Nanobody mutations against an archaeal HEPN domain-containing protein

The nanobody covered a mostly helical surface of its target, an archaeal HEPN domain-containing protein, where nonpolar side chains lay among charged ones beside a short loop. All structures and binding effects here were model predictions, and experiments might show otherwise.

Target sequence: MKTFQLFVRERKVIVGSPDPAHARALISQARERFKDLCGLPISRQSAPFRFEAAYEVVKEAIHAFLALEGYKPYSHEAIFSFAFERSLLTETYVRKADRYRMIRNDINYRATTVTIKDTKEILKYTKQTLIILERKFKN

Starting nanobody, numbered sequentially along the chain: QVQLVESGGGLVQPGRSLRLSCAASGYTISSYGMAWYRQAPGKQRELVASIFISGFTIYADSVKGRFTISRDNGKNTVYLQMNSLKPEDTAVYYCNVPGLDYWGQGTQVTVSS

Backbone model:
């Protein structure tokens, strides 16, 4: 995984001003998305859509911390590099997030490769990760 | 609670176009994938088109190149643009979140000469 500063040099992250209001909106949206997602059934047909939604929750929750520091990310990979470098998540959690990013990108190429088991696994991961990030967001 | 209201159906001649709309309430469509389905008389409901959060789309073979699914997140609305309509496209059309088993009344599309 590239360092966060390399993503900044490559212009995959734009430096702006700290935006606490945007940060609060992002973390709140992540919680609401996860709440709604938990109420939806999982089947072979719905699994890829549920997987993508769970992934988006993790991304949005981490994005809130970038917004606190004024960063505007244009790469999902940069978001996870940031989470590792700021110790928002352990290396194990970051490696899982990056693996889920690659699987989610494959949905666009192979829309039927994600199983019910894969989807249940990311939902469990997302629940744990969101709790961690929400706690850190409140300090 | 989720409410999905389909509109835009009608009676049209073969080769013409229609645009269907699906207004959603109780769900934010940008947070989930959405899909269009159709059910012809005496047949099972079938998937027509779907759109992922990323914007990636999937189409049934019978409609590829003729139908386009899109969305306007600001209006919380999903669309189905149906071009080059054929008699075989005659059906009640429904929108839904994939895997959800609640269905509205749908919108009737009838293609006949």
């Amino acid at each position: 995984m590239k360092t966060f500063q390399l993503f900044v040099r490559e212009r995959k992250v734009i430096v702006g001003s700290p935006d606490p209001a945007h940060a609060r909106a992002l973390i709140s949206q992540a919680r609401e998305r996860f709440k709604d997602l938990c109420g939806l059934p999982i089947s072979r047909q719905s699994a890829p859509f549920r997987f993508e939604a769970a992934y988006e929750v993790v991304k949005e929750a981490i994005h809130a911390f970038l917004a606190l520091e004024g960063y505007k990310p244009y790469s999902h990979e940069a978001i996870f590099s940031f989470a590792f470098e700021r110790s928002l998540l352990t290396e194990t959690y970051v490696r899982k997030a990056d693996r889920y990013r690659m699987i989610r990108n494959d949905i666009n190429y192979r829309a039927t490769t994600v199983t019910i088991k894969d989807t249940k696994e990311i939902l469990k991961y997302t629940k744990q990760t969101l709790i961690i990030l929400e706690r850190k967001f409140k300090n | 609670q989720v409410q999905l209201v389909e509109s835009g159906g009608g009676l049209v001649q073969p080769g013409r176009s229609l645009r269907l709309s699906c207004a959603a309430s109780g769900y934010t469509i940008s947070s989930y994938g959405m899909a269009w389905y159709r059910q012809a008389p005496g047949k099972q409901r079938e998937l027509v088109a779907s759109i992922f959060i990323s914007g990636f789309t999937i189409y049934a073979d019978s409609v590829k190149g003729r139908f386009t699914i899109s969305r306007d997140n600001g209006k919380n609305t999903v669309y189905l643009q149906m071009n080059s309509l054929k008699p075989e496209d005659t059906a009640v059309y429904y929108c839904n979140v994939p895997g959800l088993d609640y269905w509205g009344q749908g919108t009737q599309v009838t293609v006949s000469s």

1. The first mutant combined Ser31Glu in the nanobody's CDR1 with Ser50Ile in CDR2. The serines had rested against target Arg33 and Phe49, respectively. Judged against the starting design, its predicted hold was far looser. No reliable pose emerged. Glutamate might have complemented Arg33, but isoleucine may have crowded Phe49; neither mutation was tested alone.

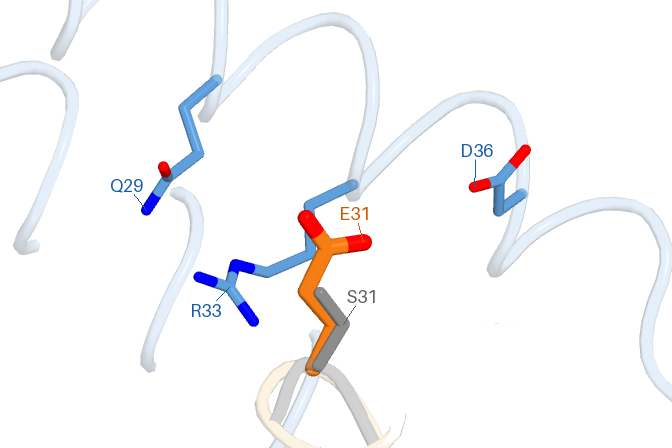
Ser31Glu near target Gln29, Arg33 and Asp36, with the old side chain gray, the new one orange and target residues blue. Here and below, any dashes link polar atoms that lie close in one sampled model; the text counts only contacts that most of the models share.

2. Tyr32His in CDR1 came with Pro98Ala in CDR3. Tyr32 had packed against target Asp36, Leu37 and Leu40, while Pro98 met Phe49 and hydrogen-bonded through its backbone to Arg50. The predicted effect on binding was a large reduction. The complex could not be modelled confidently. Losing proline may have loosened CDR3, though histidine could also have contributed.

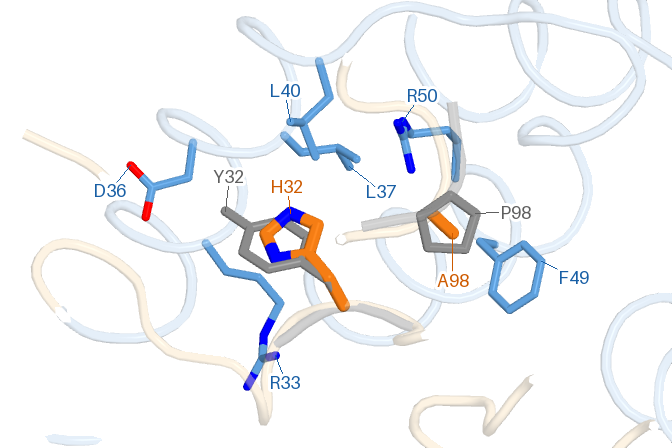
Tyr32His and Pro98Ala with target Asp36, Leu40, Phe49 and Arg50.

3. Phe56Asp replaced a CDR2 ring that lay against target Asn108. It seemed to diminish predicted affinity sharply, leaving the pose uncertain. A short, charged side chain probably could not replace the ring's broad contact with that helix.

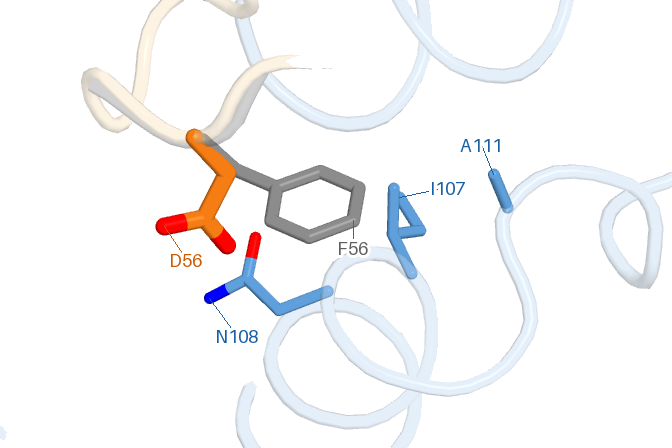
Phe56Asp with target Ile107, Asn108 and Ala111.

4. Ile51Leu and Ser54Thr both lay in CDR2. Ile51 had grazed target Phe49, while Ser54 hydrogen-bonded to Glu52 and Asn108. Against the running best, still the starting design, the modelled hold was looser. No dependable pose was found. Threonine's extra methyl may have disturbed the hydrogen bonds, or leucine the loop's support.

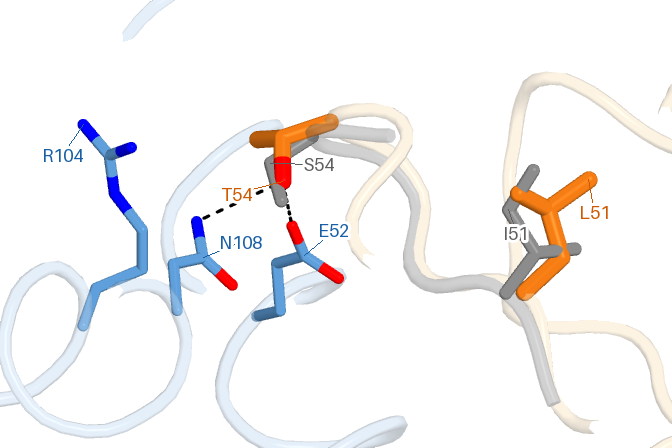
Ser54Thr and Ile51Leu with target Glu52, Arg104 and Asn108.

5. Phe52Asp in CDR2 accompanied Leu100Ile in CDR3. Phe52 had nestled among target Pro48, Phe49, Glu52 and Ile107, whereas Leu100 only brushed Pro41. The computed effect on binding was a steep reduction. The binder had no convincing placement. Aspartate was the likelier cause, since it would put a negative charge in a largely nonpolar site beside Glu52.

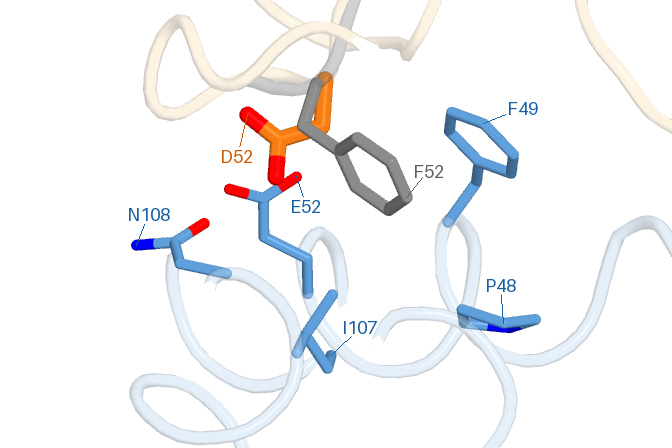
Phe52Asp with target Pro48, Phe49, Glu52 and Ile107.

6. Gly33Tyr in CDR1 was paired with Ile53Asn in CDR2. Gly33 had skimmed target Phe49; Ile53 lay against Glu52, Ala53 and Glu56, with a backbone hydrogen bond to Glu52. The pair seemed to diminish predicted affinity greatly, and the pose was unresolved. Tyrosine may have lacked room, and asparagine offered less nonpolar surface to the helix.

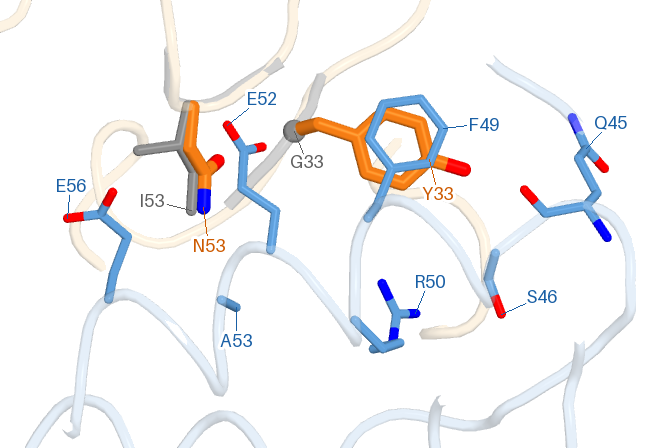
Ile53Asn and Gly33Tyr with target Phe49, Glu52, Ala53 and Glu56.

7. Ser31Leu in CDR1 came with Ile58Gln in CDR2, at positions that had touched target Arg33 and Ala111, respectively. The predicted hold was firmer, and this mutant became the running best. Leu31 packed against Arg33 and added a backbone hydrogen bond to it, while Gln58 only grazed Ile107 and Ala111. Leucine plausibly suited the hydrocarbon stretch of arginine's side chain, although the credit could not be divided between the mutations.

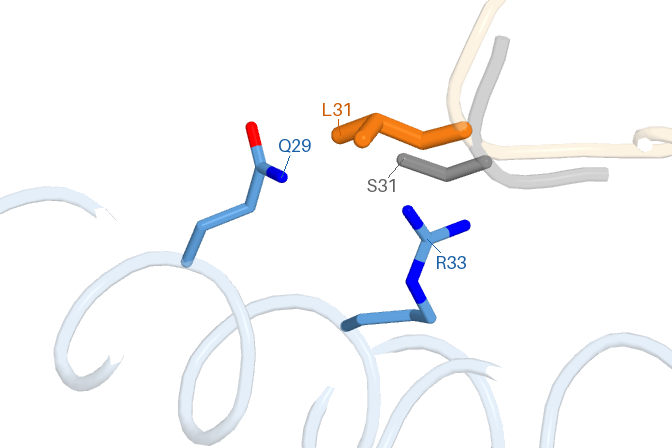
Ser31Leu with target Gln29 and Arg33.

8. Ile53Asn returned, now with Gly99Tyr in CDR3. Ile53 had covered target Glu52, Ala53 and Glu56, and Gly99 lay lightly against Pro41, Gln45, Ser46 and Arg50. Relative to the running best, the predicted effect on binding was a large reduction. No trustworthy pose resulted. The recurrence cast suspicion on asparagine, but both mutants carrying it also replaced a glycine with tyrosine.

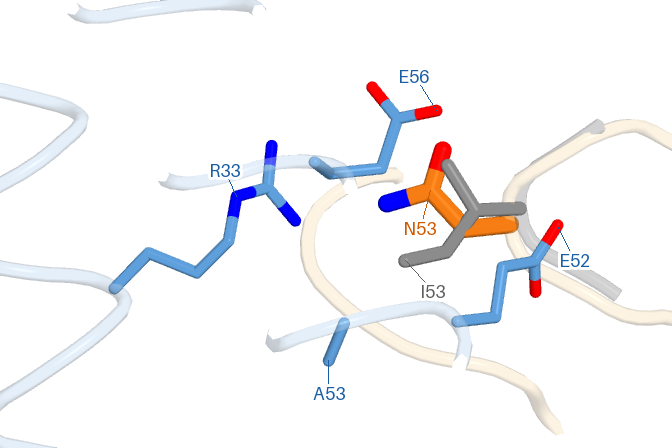
Ile53Asn with target Arg33, Glu52, Ala53 and Glu56.

9. Ser54Arg and Gly99Leu replaced the serine bonded to target Glu52 and Asn108 and the glycine near Arg50. They seemed to diminish predicted affinity. The pose shifted: Arg54 kept the backbone bond to Glu52 and bonded to His76, but lay against the target's like-charged Arg104. Leu99 met Leu37 and Arg50, and binder Leu100 reached Asp36, while Pro98 lost its bond to Arg50. Repulsion and that lost bond may have outweighed the new contacts.

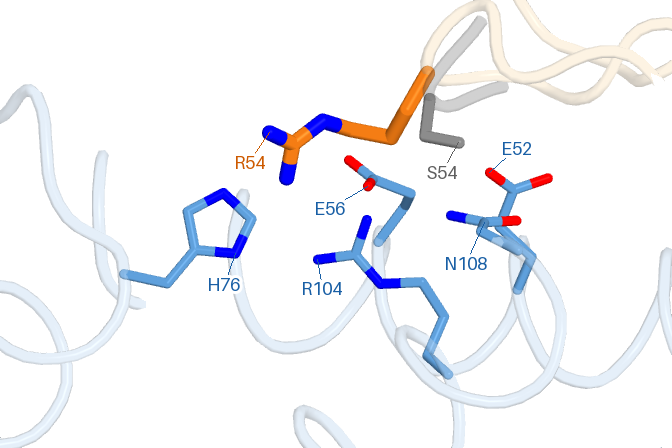
Ser54Arg with target Glu52, His76, Arg104 and Asn108.

10. Tyr32Val removed a CDR1 ring that, in the running best, hydrogen-bonded to target Asp36. The modelled hold was firmer, and the mutation was carried forward with Leu31 and Gln58. Val32 packed against Leu40, binder Ser30 gained a backbone hydrogen bond to Arg33, and Leu31 reached Asp36. The smaller side chain probably let CDR1 settle against the helix, more than repaying the lost bond.

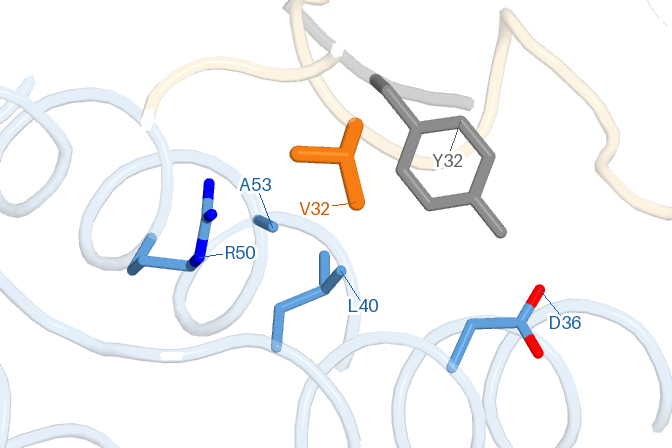
Tyr32Val with target Asp36, Leu40, Arg50 and Ala53.

11. Tyr27Phe and Leu31Phe both altered CDR1. Tyr27 had brushed target Leu40, while Leu31 packed against Arg33 and Asp36 and bonded to Arg33 through its backbone. The predicted effect on binding was about neutral, so the running best stood. Phe27 made no lasting contact. Phe31 lacked the backbone bond but spread over Gln29, Glu32 and Arg33, perhaps an even trade.

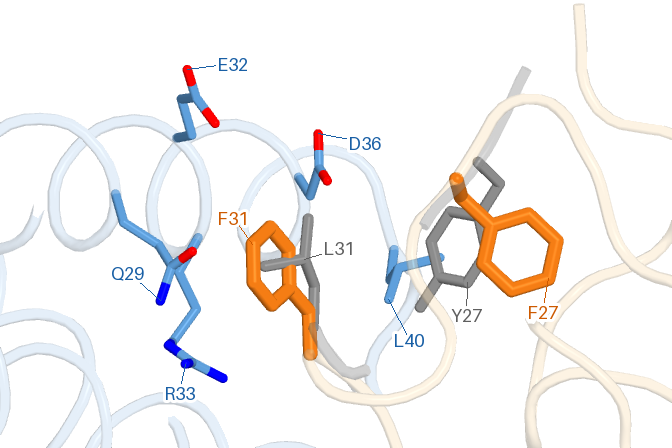
Leu31Phe and Tyr27Phe with target Gln29, Glu32, Arg33 and Leu40.

12. Ile53Val and Ser54Arg changed neighbors in CDR2 that both hydrogen-bonded to target Glu52, with Ile53 also covering Ala53 and Glu56. They seemed to diminish predicted affinity severely. Val53 retained only its Glu52 contacts, and Arg54 again approached Arg104. The pose moved, bringing binder Leu47 to Gln45 and binder Leu100 and Tyr102 to Asp36, but costing CDR1 contacts with Arg33, Asp36 and Leu40. Both Arg54 mutants had shifted, suggesting charge repulsion, here perhaps compounded by valine's shorter reach.

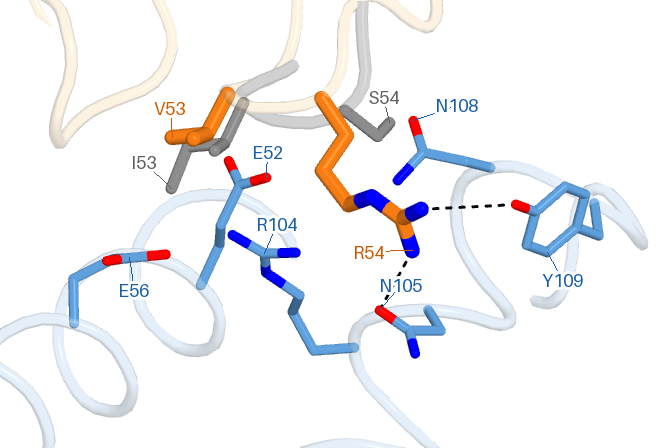
Ser54Arg and Ile53Val with target Glu52, Glu56, Arg104 and Asn108.

13. Val32Ala trimmed the CDR1 side chain resting on target Leu40. The predicted hold was neither firmer nor looser, and valine was kept. Ala32 lightly touched Leu40, Phe49, Arg50 and Ala53, while binder Phe56 gained contact with Ile107. This suggested that removing tyrosine's bulk had mattered more than valine's own packing.

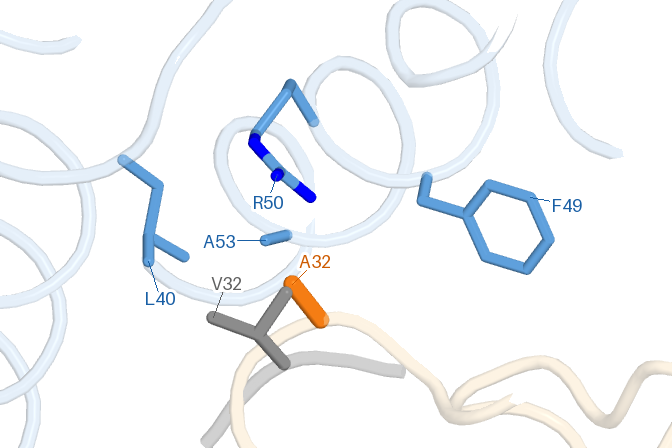
Val32Ala with target Leu40, Phe49, Arg50 and Ala53.

14. Phe56His and Gln58Tyr replaced CDR2 residues that lay against target Asn108 and grazed Ile107, respectively. The computed effect on binding was a reduction. His56 still packed against Asn108 and bonded to its backbone, while Tyr58 found no stable partner. Binder Val32 gained Phe49, but Ser30 lost its bond to Arg33. Position 56 may prefer a nonpolar ring, though these contacts did not clearly explain the result.

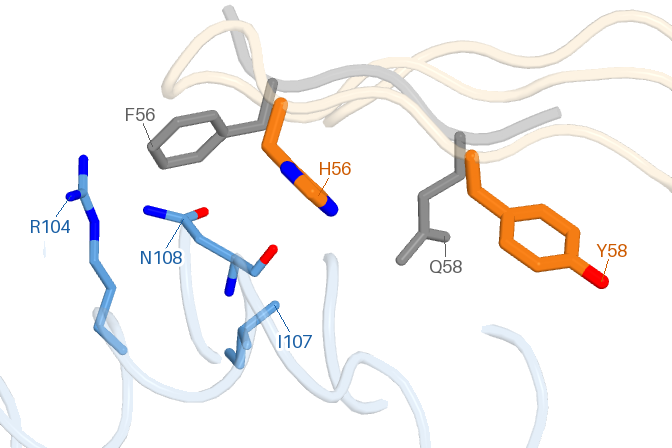
Phe56His and Gln58Tyr with target Arg104, Ile107 and Asn108.

15. Ser50Tyr in CDR2 and Pro98Tyr in CDR3 changed two residues touching target Phe49, with Pro98 also bonded to Arg50. The pair seemed to diminish predicted affinity greatly, and no credible pose remained. Two added rings probably left too little room for Phe49.

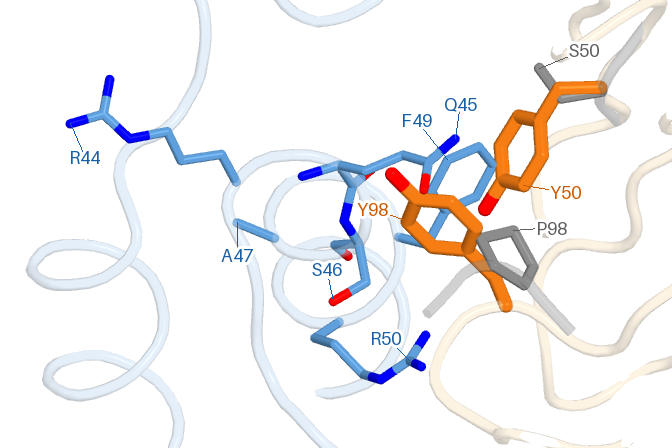
Pro98Tyr and Ser50Tyr with target Gln45, Ser46, Phe49 and Arg50.

The best design overall was mutant 10, carrying Ser31Leu, Tyr32Val and Ile58Gln. Its interface was modelled confidently, and its predicted binding was far better than the starting design's.

Final sequence: QVQLVESGGGLVQPGRSLRLSCAASGYTISLVGMAWYRQAPGKQRELVASIFISGFTQYADSVKGRFTISRDNGKNTVYLQMNSLKPEDTAVYYCNVPGLDYWGQGTQVTVSS

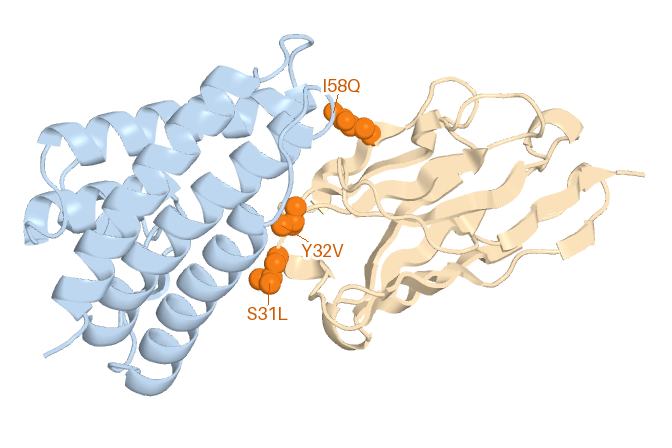
The final complex, with the target pale blue, the binder pale orange and side chains differing from the start as orange spheres.

The predictions favored a binder that enclosed target Phe49 with small Ser50, rigid Pro98 and aromatic Phe52, with Pro98 also bonding to Arg50. In CDR2, they favored nonpolar Ile53 along Glu52, Ala53 and Glu56, small Ser54 hydrogen-bonding to Glu52, and the Phe56 ring against Asn108. Position 58 was peripheral and accommodated glutamine. In CDR1, they favored leucine or phenylalanine at 31 against Arg33, and valine or alanine at 32 near Leu40, which binder Val97 also touched.

The predictions disfavored aspartate in place of either CDR2 phenylalanine, arginine at 54 near target Arg104, shorter or polar residues at 53, added bulk at 33, 50 or 99, and replacement of Pro98. Of these, only Phe56Asp was tested alone, so the rest remained inferences from paired mutations.